# Fitting a helical minibinder to thioredoxin

A protein surface that mixes nonpolar side chains, exposed backbone and charged groups poses a chemical problem: a binder has to displace water from it while compensating any polar groups it buries. This site on thioredoxin from Halobacteria is such a surface, with prolines, alanines, valines and a phenylalanine lying near threonine, lysine, arginine and aspartate.

Target sequence: MDAAVVRHLDDERDFEAFVTSHEVVLVEFYTTGCPKCAAMEPVLGTVARATGVPVGLCDLGSVPVVERFDIASTPTLILFTNGDPADRLAEGFVGADRLVEFVDAVQE

Starting minibinder, 91 residues: DDREIARSLTLADARRIREEMEELAEEWEGLDKDRVVAIASFYSRVANLFVVRLLDRGEEDRELMGAATMAHVAAEDLYLEVKRRLRRERQ

All structures and changes in binding described here come from calculation, and none has been measured. Each round makes one replacement in the binder and compares it with the current lead, the best design up to that point.

## Along binder helices 3 and 4

Round 1. What does R53->Y, in helix 3, do to predicted binding?

Result: Predicted binding is much stronger, and this variant becomes the current lead. Neither arginine nor tyrosine keeps a steady contact with the target, so the contacts do not explain the gain. An effect on the binder's own fold is one possibility.

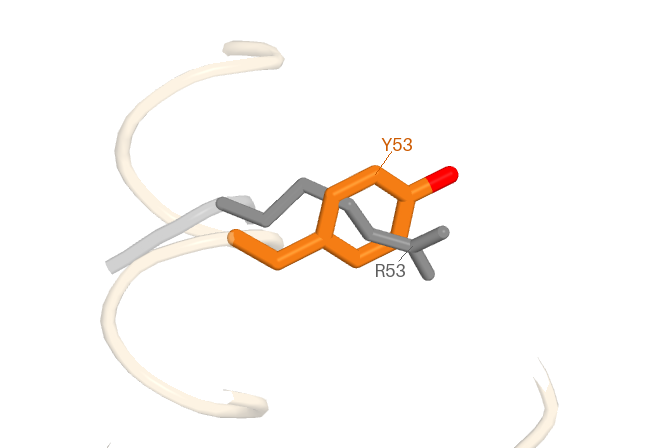
Close-up of R53->Y, with the old side chain gray and the new one orange; target residues, blue in the close-ups, are too distant to appear here. The close-ups each come from a single predicted structure, whose polar contacts are dashed; the text goes by what most predictions agree on, which may be fewer bonds.

Round 2. How does the smaller side chain of V73->A fare in helix 4?

Result: The calculation strongly disfavors it, and V73 stays. Valine rests against target P42 and V43, whereas the alanine variant cannot be placed reliably on the target. Trimming two methyl groups probably leaves this nonpolar patch poorly covered.

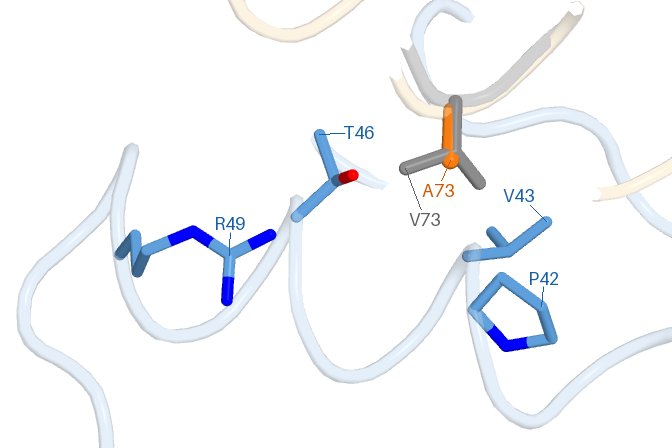
V73->A beside target P42, V43, T46 and R49.

Round 3. What happens when V51->W puts an indole ring on helix 3?

Result: Predicted binding is far weaker, so V51 is retained. Valine lies against target F93, but with tryptophan no dependable bound arrangement emerges. The ring may be too bulky for the space beside the phenylalanine.

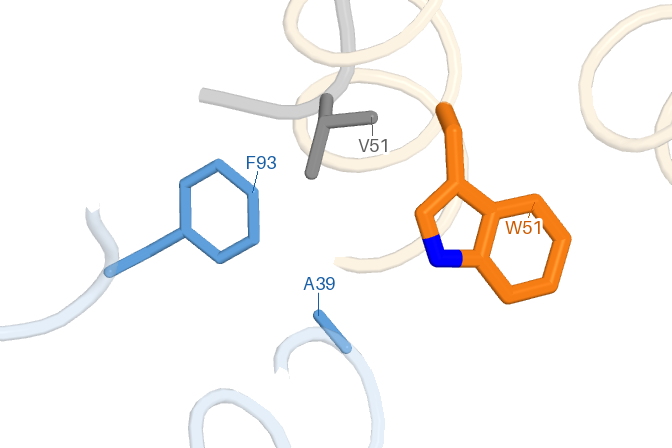
V51->W with target A39 and F93.

Round 4. How does the calculation respond to T69->V in helix 4?

Result: It strongly favors the replacement, and V69 joins Y53 in the current lead. Threonine touches target P42, while valine reaches both A39 and P42. The two side chains have nearly the same shape, so the likely benefit is having a methyl group instead of a hydroxyl against a nonpolar surface.

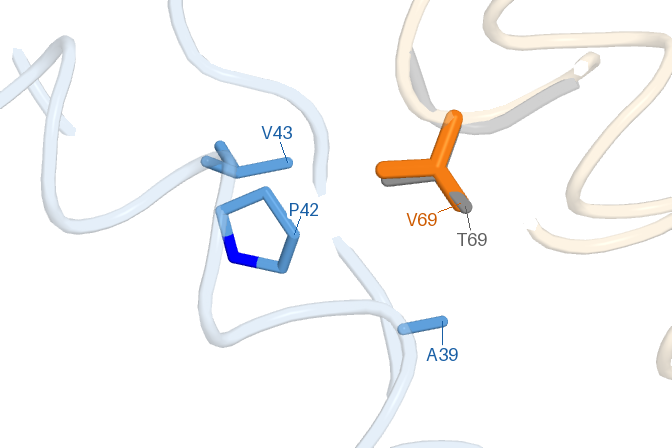
T69->V near target A39, P42 and V43.

## Binder helix 2 and the middle of helix 4

Round 5. What follows from reversing a charge in helix 2 with E19->R?

Result: Predicted binding is about the same, and E19 remains. Neither side chain engages the target consistently, which fits the lack of an effect.

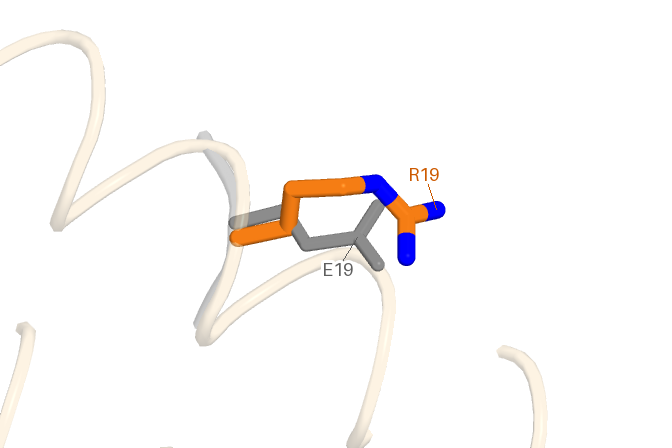
E19->R, with no target residue near enough to draw.

Round 6. How does H72->F, in helix 4, compare with the current lead?

Result: The calculation has no clear preference, so H72 stays. Histidine contacts target G95 and hydrogen-bonds to the backbone of A96. Phenylalanine gives up that bond but lies against target V43, F93 and G95.

Elsewhere, binder V52 loses target F93. Binder E76 gains contact with target G95 and hydrogen bonds to the backbone of A96 and D97, and its charge no longer sits close to that of D97. These gains and losses may cancel.

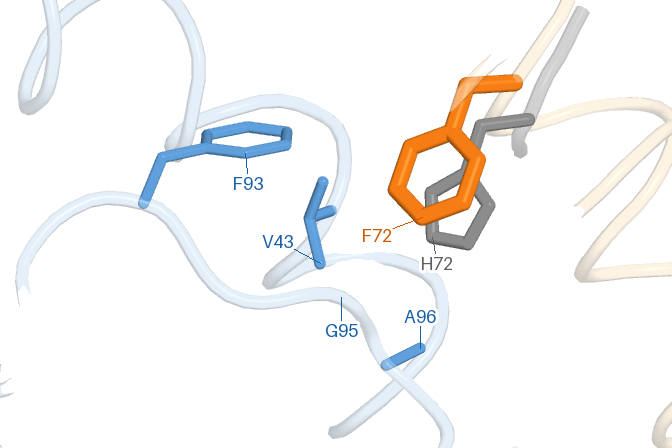
H72->F among target V43, F93, G95 and A96.

Round 7. What is the effect of E76->S, one turn farther along helix 4?

Result: Predicted binding is stronger, and S76 is carried forward. Glutamate contacts target T46, A96 and D97, bringing its negative charge close to that of D97. Serine only grazes target T46 and A96.

Meanwhile, binder H72 gains contact with target V43, binder L80 meets target A50, and binder R84 hydrogen-bonds to the backbone of that alanine. Relief of charge repulsion is a plausible cause, perhaps helped by a closer seating of the helix.

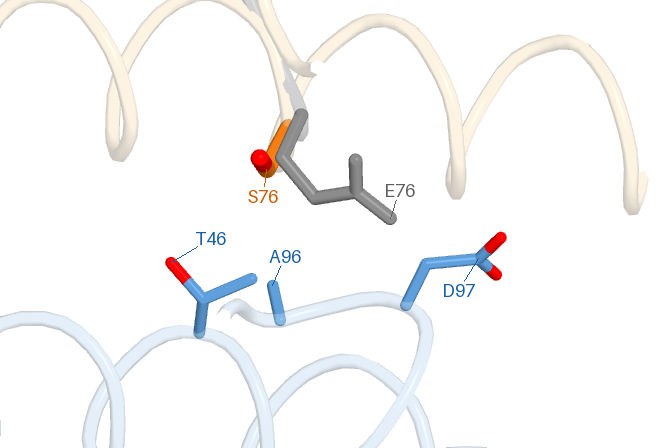
E76->S opposite target T46, A96 and D97.

## Around target G95 and P42

Round 8. Does N48->L, in helix 3, alter predicted binding?

Result: There is little predicted change, and the current lead keeps N48. Asparagine just brushes target F93 and G95, while leucine settles against both. The fuller nonpolar contact brings no evident advantage.

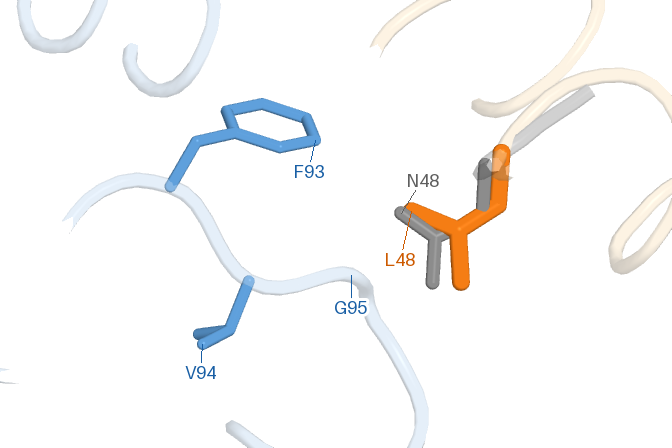
N48->L alongside target F93, V94 and G95.

Round 9. What comes of shortening a helix 4 side chain with M70->A?

Result: The calculation treats the two about equally, and M70 is kept. Methionine leans on target P42, whereas alanine makes no lasting target contact. The contact may be dispensable because binder V69 and V73 also cover that proline.

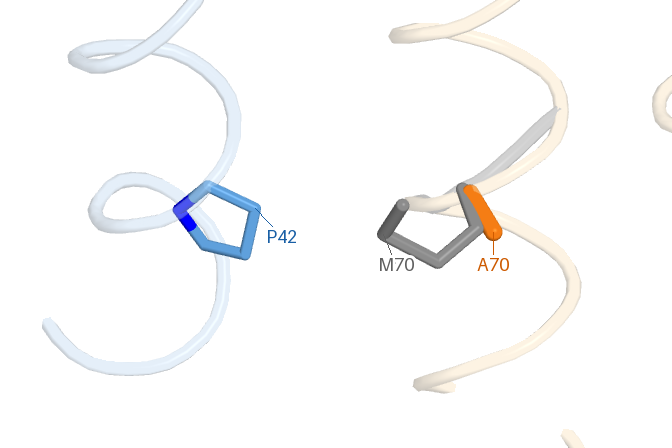
M70->A next to target P42.

Round 10. How does H72->Y fare in helix 4?

Result: It is disfavored by the calculation, leaving H72 in place. Like histidine, tyrosine touches target V43 and G95 and hydrogen-bonds to the A96 backbone. Binder Y79 also gains contact with target D97. These contacts offer no clear reason for the decline, though the larger ring could fit less comfortably.

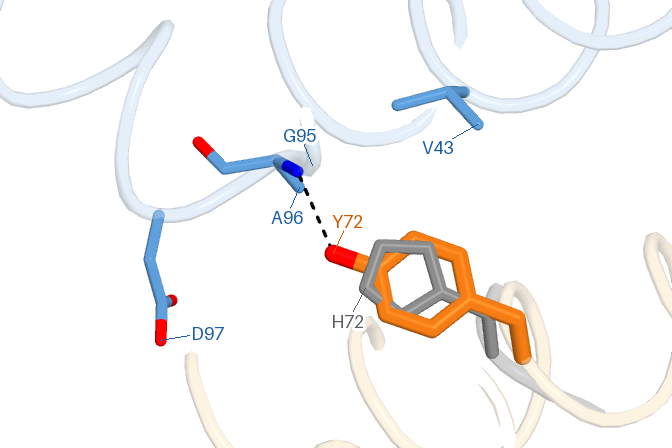
H72->Y with target V43, G95, A96 and D97.

Round 11. What happens when V73->S introduces a hydroxyl on helix 4?

Result: Predicted binding is much weaker, and valine stays. Serine forms a hydrogen bond to target T46 but gives up valine's packing against P42 and V43. Binder V52 also loses target F93, and binder H72 loses target V43. Together with the alanine result, this suggests that position 73 needs nonpolar bulk, for which the new hydrogen bond is a poor substitute.

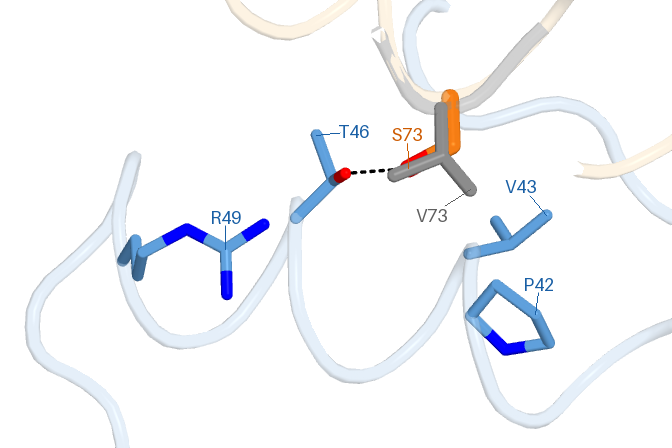
V73->S facing target P42, V43, T46 and R49.

Round 12. How does H72->M, a flexible chain in place of a ring on helix 4, affect the prediction?

Result: Methionine is heavily disfavored by the calculation, so H72 is retained. It keeps the contact with target V43 and adds F93, but lacks histidine's G95 contact and hydrogen bond to the A96 backbone. Binder V73 also loses target V43.

The missing bond is unlikely to be the whole explanation, since phenylalanine lacks it at no apparent cost in the earlier E76 background, and tyrosine keeps it yet fares worse. A compact, flat ring may be what fits best.

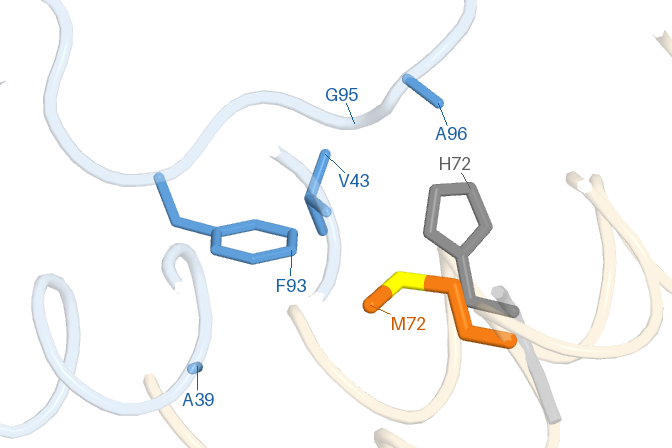
H72->M amid target A39, V43, F93, G95 and A96.

Round 13. What does the calculation make of N48->H in helix 3?

Result: Predicted binding holds roughly level, and N48 remains. Histidine turns asparagine's glancing contact with target F93 and G95 into fuller packing. However, binder V52 loses target F93, and binder R84 loses its hydrogen bond to the backbone of target A50. As with leucine, more contact with this loop yields no net gain.

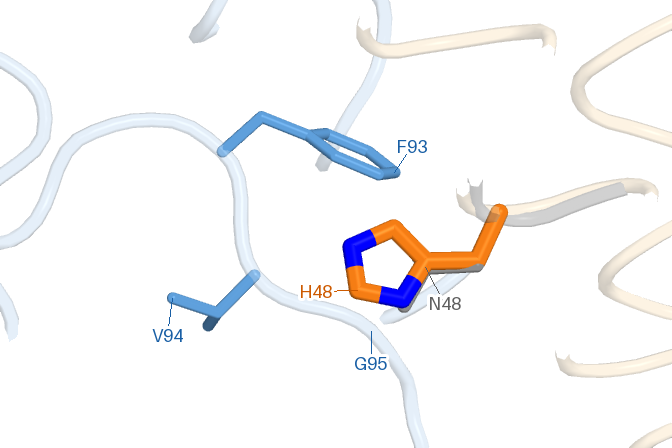
N48->H beside target F93, V94 and G95.

Round 14. How does the aromatic replacement L55->F perform in helix 3?

Result: It is neither favored nor disfavored by the calculation, and L55 stays. Both side chains reach target P35, K36, A39 and F93. With phenylalanine, binder V52, V69 and H72 lose their contacts with target F93, P42 and V43, respectively. The site seems to accept either large nonpolar residue, with some adjustment nearby.

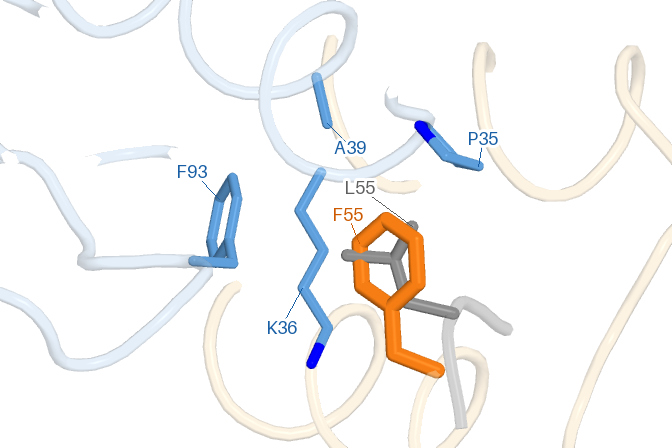
L55->F with target P35, K36, A39 and F93.

Round 15. What does one extra carbon do in V73->I, on helix 4?

Result: Predicted binding is weaker, so the current lead keeps V73. Isoleucine contacts target P42 and V43 as valine does, but the surroundings change. Binder S44 and S76 gain hydrogen bonds to target D97, which binder Y79 now touches too. Binder V52, H72 and L80 lose target F93, V43 and A50, respectively. The extra bulk may tilt the binder, trading nonpolar packing for less useful polar contacts.

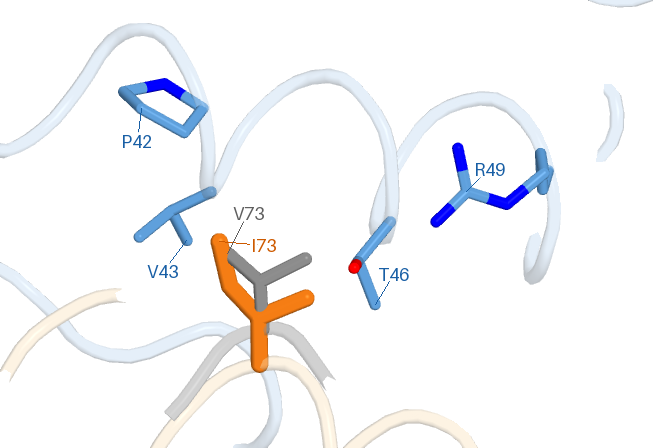
V73->I near target P42, V43, T46 and R49.

## Binder helix 1 and the C-terminal part of helix 4

Round 16. Does the charge reversal R3->E, in helix 1, shift the prediction?

Result: Predicted binding is essentially unchanged, and R3 is kept. Neither residue has a persistent partner on the target, so the sign of this charge probably matters little to the interface.

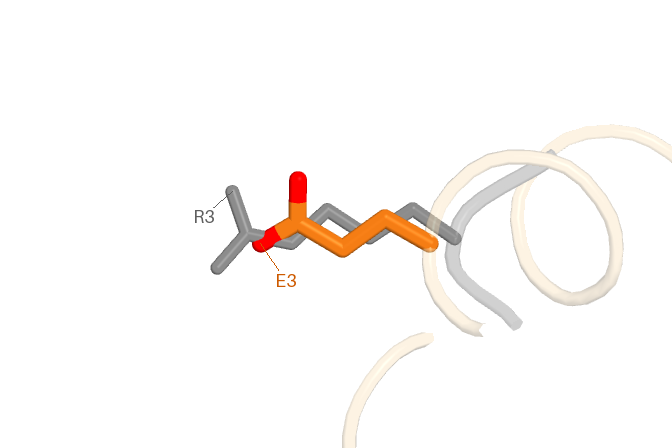
R3->E, with no target residue within drawing range.

Round 17. How does L80->M, in helix 4, compare with the current lead?

Result: The two come out about even in the calculation, and L80 remains. Leucine touches target A50, while methionine extends to A96 and V100 as well. Binder R84 loses its hydrogen bond to the backbone of target A50, which may offset the wider reach.

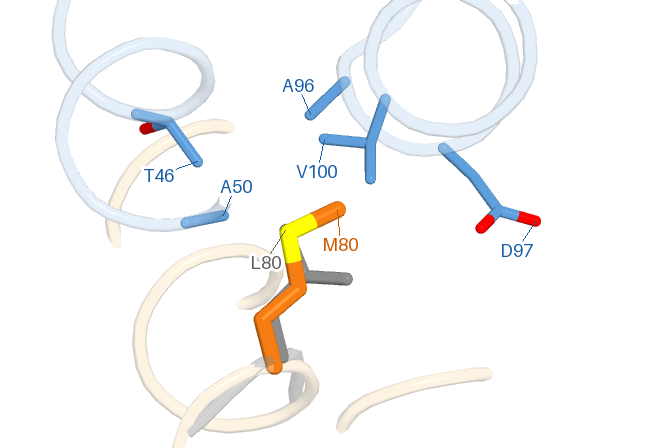
L80->M among target T46, A50, A96, D97 and V100.

## The interface as a whole

The best design overall carries R53->Y, T69->V and E76->S. Its predicted binding is much stronger than that of the starting design, and its interface is modelled with confidence.

Final sequence: DDREIARSLTLADARRIREEMEELAEEWEGLDKDRVVAIASFYSRVANLFVVYLLDRGEEDRELMGAAVMAHVAASDLYLEVKRRLRRERQ

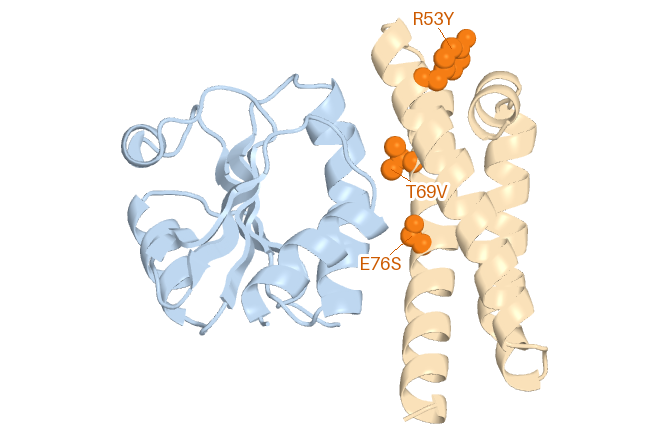
The final complex, with the target pale blue, the binder pale orange and the side chains that differ from the start shown as orange spheres.

The predictions favor a closely fitted nonpolar face against target A39, P42, V43 and F93. Valine is preferred to threonine at binder position 69, to tryptophan at 51, and to alanine, serine and isoleucine at 73. Position 55, which also covers target P35 and K36, accepts leucine or phenylalanine. At 72, a compact ring appears to suit the surface around target G95: histidine is preferred to tyrosine and methionine, and phenylalanine matches it in the E76 background.

Near target D97, the calculation favors small, neutral serine over glutamate at binder position 76. In the final model, binder D77 hydrogen-bonds to target T46 and forms a salt bridge with target R49, while binder R84 bonds to the backbone of target A50, although no round tests either binder position. Tyrosine is strongly favored over arginine at 53, for reasons the contacts do not reveal.

Extra packing from binder positions 48 or 80 offers no predicted advantage. What the predictions argue against is a very bulky residue at 51, a hydroxyl at 69 or 73, a side chain smaller or larger than valine at 73, methionine or tyrosine at 72, and a negative charge next to target D97.